A binder at this site on a DNA-formamidopyrimidine glycosylase family protein from Gammaproteobacteria faces a chemically mixed surface. Nonpolar side chains and exposed backbone lie between a short helix and an acidic loop, and any polar group buried there gives up water and needs a new partner. All structures and binding effects described here come from computation, not experiment.

Target sequence: ETSRRGIEPYLVGHSIQYAGVRNARLRWPVSEQILTLSDRPVLSVQRRAKYLLIELENGWIIVHLGMSGSLRMLREENEDEAGKHDHVDLVISNGMILRYTDPRRFGAWLWCEDLA

Starting 73-residue minibinder: PSPEFVREVAEIYFKFVMQGKSARFQRHFLNSFSDEVQRRVAPVLREVMRENGVDPDDHPEAFEIVLEPRRNQ

Predicted starting complex, target first:
């Protein structure tokens, strides 16, 4: 699976162009707030066990992978068509895509303004 | 998906159309959502354009893309 090292260099210092949501029905529904994050620079990426924490200017995207979820980095020009279990993409200003795949949909994509 | 979710997608798509994003970019954006959302965007896009003083008839390519987003991925 993808580690923080495989993701961080492609995100930090670049902006989210948009989030695509092919299936919002995960463990918790993916909220509209994820859609509003376009044009936000990525400040840091941290990984804790099954969580990826993506810091933006006014908050954090928290990605919970669950037992079957995974993340991979793709190049837009070499992107395979999304499969049945590819639920969320973050499209990055450098032409990379962070793709979340989860056959069981037990993960979550959350927005949090304060991790306190 | 809720009408509010579809509206948000249409508003973001409208922004990309006004910014002059390529047809490839527009198709990729729309293809990153479910088929239901893709089908519901066109009428909402017309409403968004009217509300912003934009004539939908001035943007025929944008509507061709919304109606057939998978044509040229």

The binder meets the site with its first two helices and the loop after the second. Each mutant is built from, and compared with, the best design so far, called the template. Mutated residues always belong to the binder.

## Mutant 1: Position 16

Phe16→Gly is predicted to impair binding. In the template, this first-helix ring rests against target Tyr18, whereas the mutant has no reliable bound model. Glycine removes the aromatic surface and favors helices poorly, and either effect could contribute.

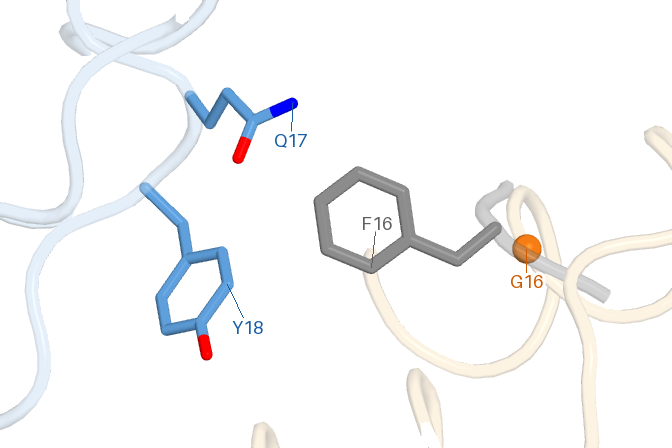
Phe16→Gly beside target Gln17 and Tyr18, with the old side chain in gray, the new residue in orange and target residues in blue. Only one of the repeated predictions is pictured each time, with dashes for its possible hydrogen bonds; a bond that most other predictions lack is treated as absent in the text.

## Mutant 2: Positions 33 and 73

Together, Phe33→Ile and Gln73→Met are predicted to impair binding severely. Phe33, in the loop after the second helix, covers target Gly20, Val21 and Leu35, while the terminal Gln73 only grazes target Glu81. The mutant cannot be placed with confidence. Losing the ring is the likelier cause, although the pair does not isolate it.

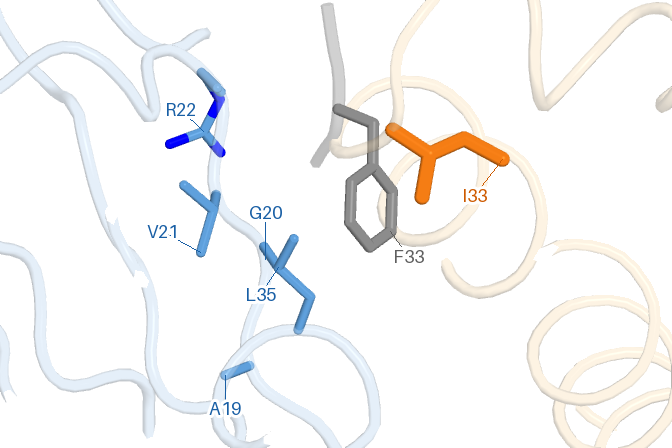
Phe33→Ile near target Gly20, Val21 and Leu35.

## Mutant 3: Position 33

Phe33→Leu alone brings a large predicted impairment of binding, again without a dependable binding mode. Leucine is also nonpolar, so hydrophobicity seems insufficient. The patch formed by target Gly20, Val21 and Leu35 probably suits the reach and flat face of a phenyl ring.

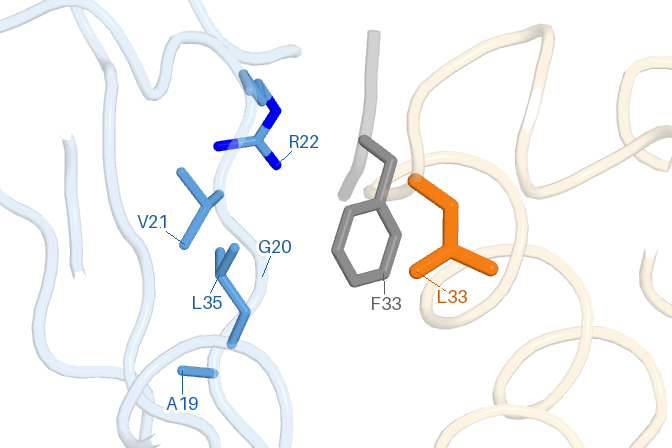
Phe33→Leu near target Gly20, Val21 and Leu35.

## Mutant 4: Position 21

With Lys21→Ile, predicted binding is greatly impaired. This loop lysine has no consistent contact with the target, yet its replacement leaves the complex uncertain. Contacts do not explain the result; a β-branched, nonpolar residue may disturb the turn between the first two helices.

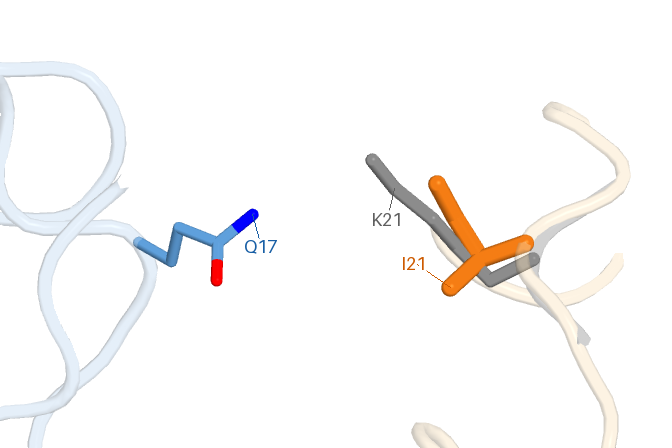
Lys21→Ile near target Gln17, with the mutant superimposed on the template's pose.

## Mutant 5: Position 25

Phe25→Tyr leaves predicted binding essentially unchanged, and the template stays. The second-helix ring keeps its contact with target Tyr18 and now also touches target Gln17, while binder Glu4 no longer lies close to the like-charged target Glu32. The added hydroxyl appears to be accommodated without benefit.

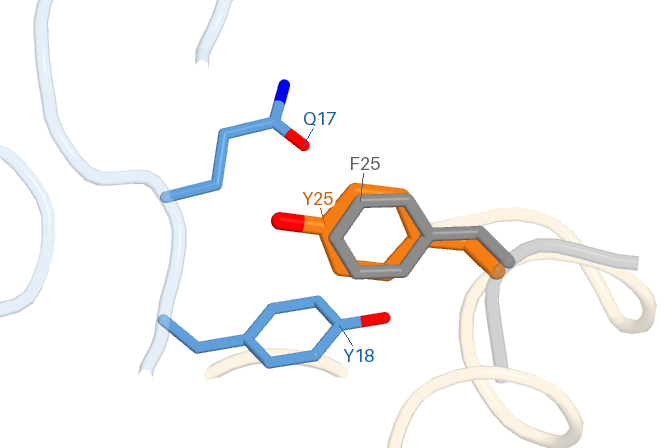
Phe25→Tyr beside target Gln17 and Tyr18.

## Mutant 6: Position 28

His28→Tyr is predicted to impair binding. From the second helix, histidine hydrogen-bonds to target Tyr18 and Glu79 and lies against the latter. The mutant yields no trustworthy arrangement. Tyrosine is longer and carries its polar group at the tip, so it probably cannot reproduce the compact imidazole's bonding geometry.

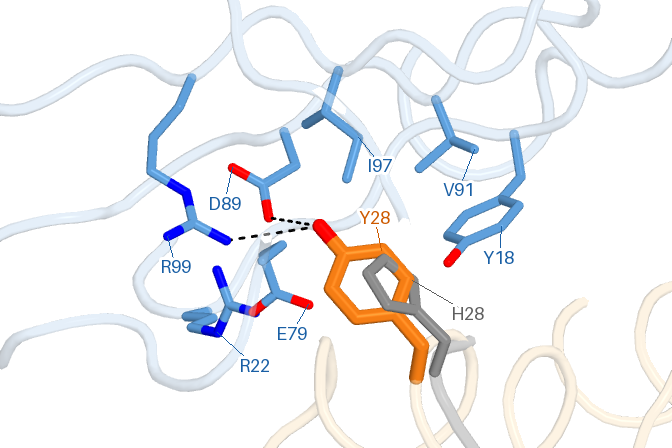
His28→Tyr among target Tyr18, Arg22, Glu79 and Asp89.

## Mutant 7: Positions 8 and 16

Combining Glu8→Met with Phe16→Val sharply impairs predicted binding. Both sit in the first helix, where Glu8 leans on target Leu35 and Thr36 and Phe16 on target Tyr18. No credible complex emerges. A smaller side chain at position 16 recalls mutant 1, but the share due to methionine is unknown.

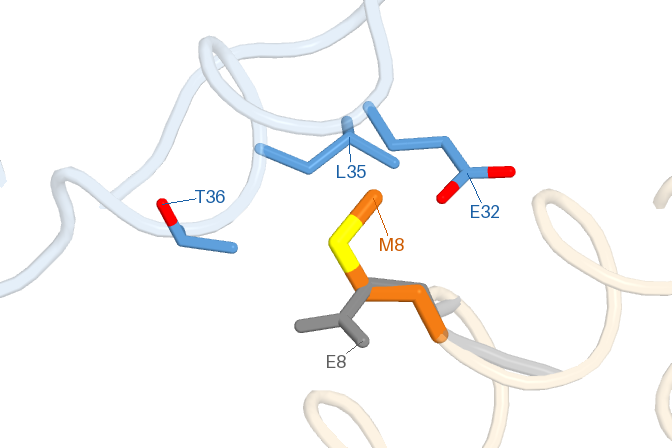
Glu8→Met near target Glu32, Leu35 and Thr36, with the mutant overlaid on the template's pose.

## Mutant 8: Position 12

Ile12→Val is predicted to improve binding, and this mutant becomes the template. Isoleucine presses against target Leu35, which the shorter valine only brushes. Elsewhere, binder His28 gains contact with target Glu76, and binder Glu4 is no longer near target Glu32. Trimming a methyl group from the first helix may let the binder settle more favorably, even with less local contact.

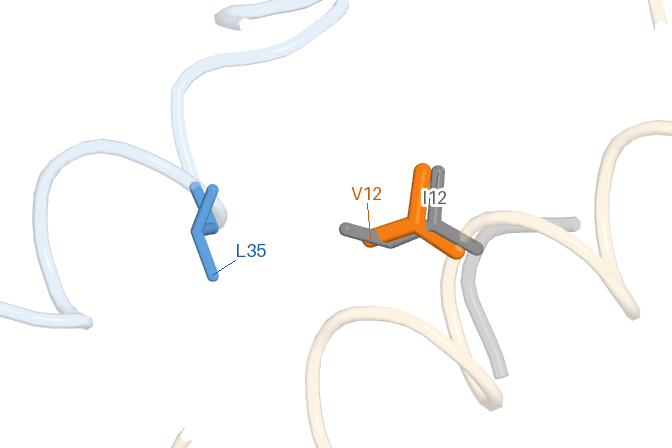
Ile12→Val beside target Leu35.

## Mutant 9: Positions 8 and 24

The pair Glu8→Asp and Arg24→Glu is predicted to impair binding greatly, and no well-defined complex remains. Aspartate shortens a side chain that reaches target Leu35 and Thr36. Arg24, in the second helix, only skims target Glu76 and Glu77, but reversing its charge could repel that acidic loop. The two effects cannot be separated.

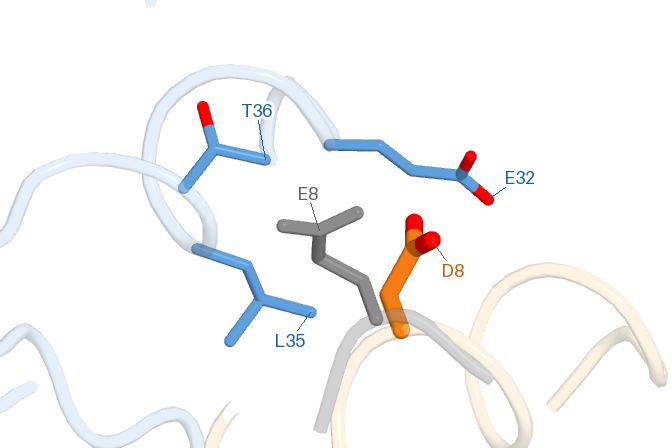
Glu8→Asp near target Glu32, Leu35 and Thr36.

## Mutant 10: Positions 2 and 33

Ser2→Arg with Phe33→Asn causes a severe predicted impairment of binding. Ser2, near the amino terminus, makes only marginal contact with target Glu32, whereas Phe33 covers target Gly20, Val21 and Leu35. The binder's placement becomes unreliable. A small amide seems ill suited to that nonpolar patch, though arginine may also contribute.

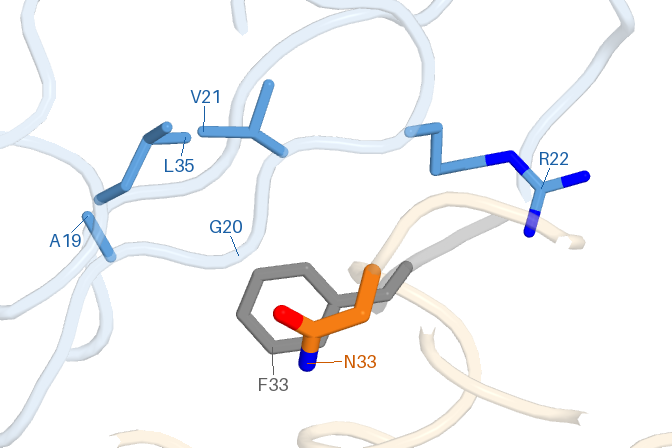
Phe33→Asn near target Gly20, Val21 and Leu35.

## Mutant 11: Positions 31 and 32

Asn31→Val and Ser32→Gly together are predicted to improve binding greatly, and both are carried forward. At the end of the second helix, valine trades asparagine's backbone hydrogen bond with target Arg22 for side-chain packing against it. In the adjoining loop, serine touches target Gly20 and pairs its backbone with target Val21 and Arg22; glycine keeps only the Val21 bond.

The binder also shifts. Its Arg24 forms a salt bridge with target Glu79, its Glu8 hydrogen-bonds to target Thr36, and its Phe5 reaches Thr36 too. In exchange, these side chains and His28 give up some packing: Phe5 leaves target Val21, Glu8 leaves target Leu35 and His28 leaves target Glu76. Glycine's small size and valine's nonpolar surface may permit this new seating, but neither can be credited alone.

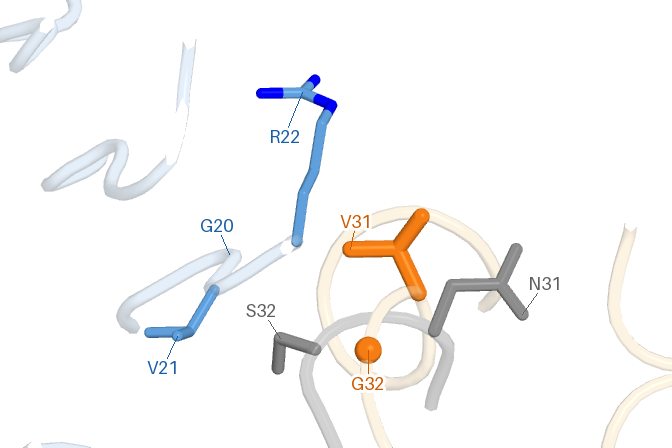
Ser32→Gly and Asn31→Val beside target Gly20, Val21 and Arg22, with the previous binder superimposed on the new pose.

## Mutant 12: Positions 16 and 32

Predicted binding is heavily impaired by Phe16→His with Gly32→Arg. Histidine keeps the contact with target Tyr18 but loses the one phenylalanine now makes with target Ser38. Arginine lies against target Tyr18, Gly20 and Val91, restores the backbone bond to target Arg22 and forms salt bridges with target Glu79 and Asp89, but it also approaches the like-charged target Arg99.

The binder moves again, losing the links from its Arg24 to target Glu79 and from its Phe5 and Glu8 to target Thr36. The new contacts may not repay this displacement and the cost of burying a charge, although histidine could share responsibility.

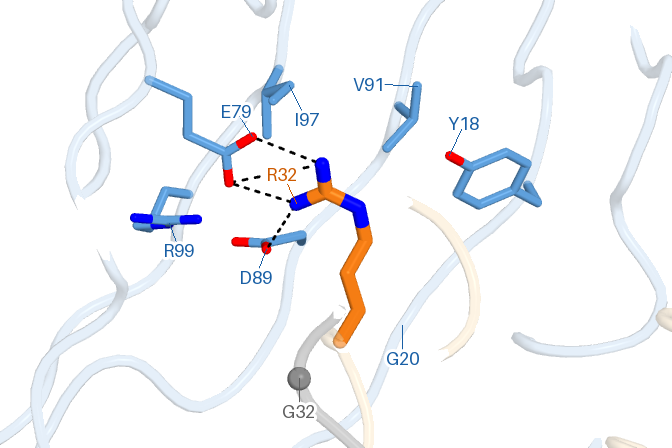
Gly32→Arg among target Tyr18, Glu79, Asp89 and Arg99, with the previous binder overlaid on the new pose.

## Mutant 13: Positions 31 and 34

Introducing Val31→Asp and Ser34→Asp is predicted to impair binding greatly. Valine's packing against target Arg22 gives way to a faint contact with target Val21, and binder His28 loses a hydrogen bond to Arg22. Loop position 34 stays clear of the target in both forms. Aspartate forms no salt bridge with Arg22, suggesting that nonpolar contact serves better there, though the added charge at position 34 may also matter.

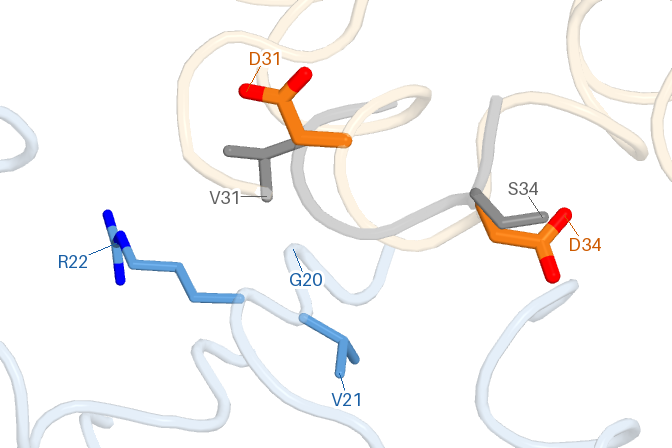
Val31→Asp and Ser34→Asp, with target Gly20, Val21 and Arg22.

## Mutant 14: Positions 5 and 31

Phe5→Tyr plus Val31→Asp produces a large predicted impairment of binding, with no convincing bound structure. In the template, Phe5 of the first helix lies across target Glu32, Leu35 and Thr36, and Val31 against target Arg22. Because aspartate at position 31 also occurs in mutant 13, tyrosine's own effect remains unresolved.

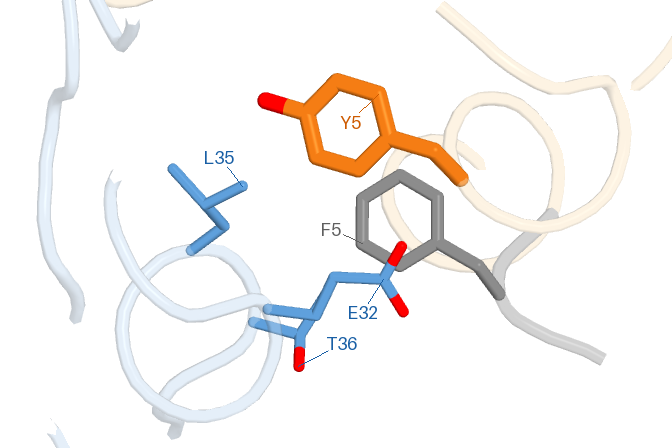
Phe5→Tyr near target Glu32, Leu35 and Thr36.

## Mutant 15: Positions 21 and 38

Lys21→Arg with Gln38→Arg is predicted to improve binding, and both enter the template. Loop residue 21 only grazes target Gln17 before and after, while residue 38, in the third helix, has no lasting target contact. Binder Phe25 gains contact with Gln17, but the interface otherwise offers little explanation. Added positive charge near an acidic target, or a steadier binder fold, might contribute.

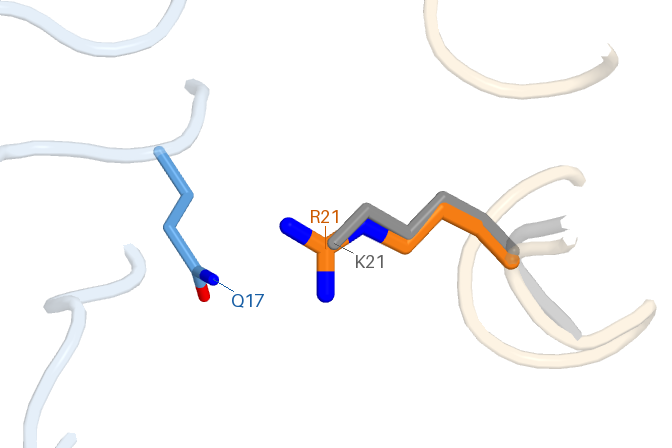
Lys21→Arg near target Gln17.

## Mutant 16: Positions 24 and 25

Arg24→His and Phe25→Met have little net effect on predicted binding and are not retained. Arginine bonds to the backbone of target Glu76 and Glu77 and forms a salt bridge with target Glu79; histidine keeps just a hydrogen bond to Glu79. Methionine preserves contact with target Tyr18 but not Gln17. Binder His28 takes over contact with target Gly20 from Val31, and binder Phe16 leaves target Ser38. This end of the second helix appears adaptable, although opposing effects could cancel.

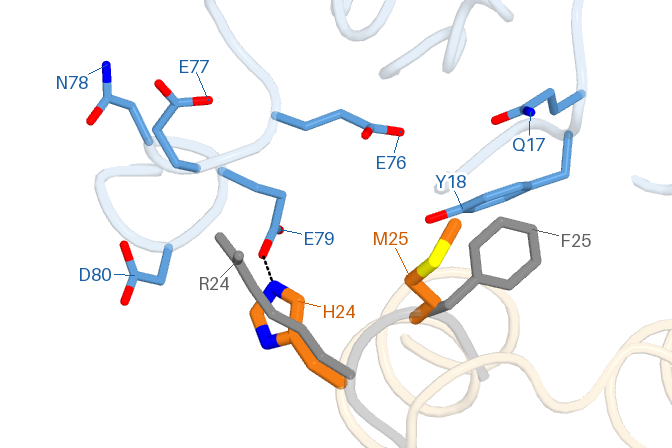
Arg24→His and Phe25→Met beside target Gln17, Tyr18 and the loop from Glu76 to Asp80.

## Mutant 17: Positions 8 and 33

Glu8→Ala with Phe33→Asp is predicted to impair binding severely, leaving the mode of association unresolved. Alanine cannot make glutamate's hydrogen bond to target Thr36, and aspartate puts a charge where the ring meets target Leu35. Either could be costly, and the outcome agrees with every other replacement of Phe33.

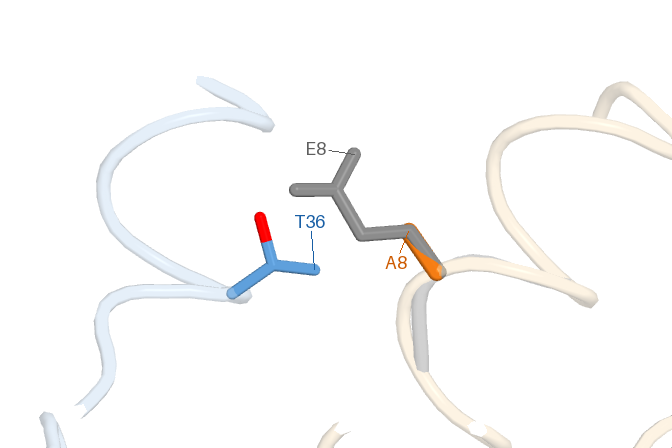
Glu8→Ala near target Thr36, with the mutant superimposed on the template's pose.

## The resulting design

The best design overall is mutant 15, which carries Ile12→Val, Lys21→Arg, Asn31→Val, Ser32→Gly and Gln38→Arg. Its modelled interface is well defined, and its predicted binding is greatly improved over the start.

Final sequence: PSPEFVREVAEVYFKFVMQGRSARFQRHFLVGFSDEVRRRVAPVLREVMRENGVDPDDHPEAFEIVLEPRRNQ

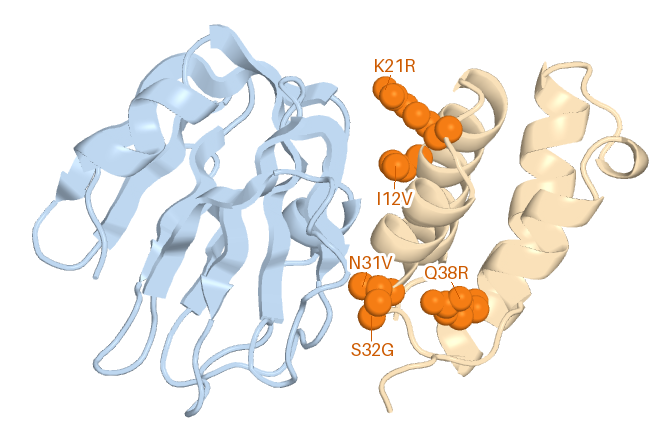
The final complex, with the target in pale blue, the binder in pale orange and side chains that differ from the start as orange spheres.

## What this target favors

The predictions favor nonpolar cover for target Tyr18 and Leu35. Binder Phe16, Phe25 and Phe29 gather around Tyr18, while Phe5 and Phe33 meet Leu35. Single mutations support keeping the rings at positions 16 and 33, whereas position 25 accepts tyrosine, or methionine alongside His24. Phe29 is untested.

Compact residues are favored where the binder meets the target's helix and strand: valine at position 12, now against target Thr36 and Ser38, and the Val31–Gly32 pair, which packs against target Gly20 and Arg22 and bonds to the backbone of target Val21.

Polar contacts complete the modelled interface. Binder His28 bonds to target Tyr18 and Asp89, Arg24 engages the acidic loop, Glu8 bonds to target Thr36, and the unvaried Lys15 pairs with target Ser38 and Asp39. Arginines at positions 21 and 38 are favored as a pair despite little direct contact.

The predictions argue against glycine at position 16, isoleucine at 21, tyrosine at 28 and loss of the ring at 33. Acidic residues at 24 or 31, arginine at 32 and replacements of Glu8 are also best avoided, though that evidence comes only from double mutants.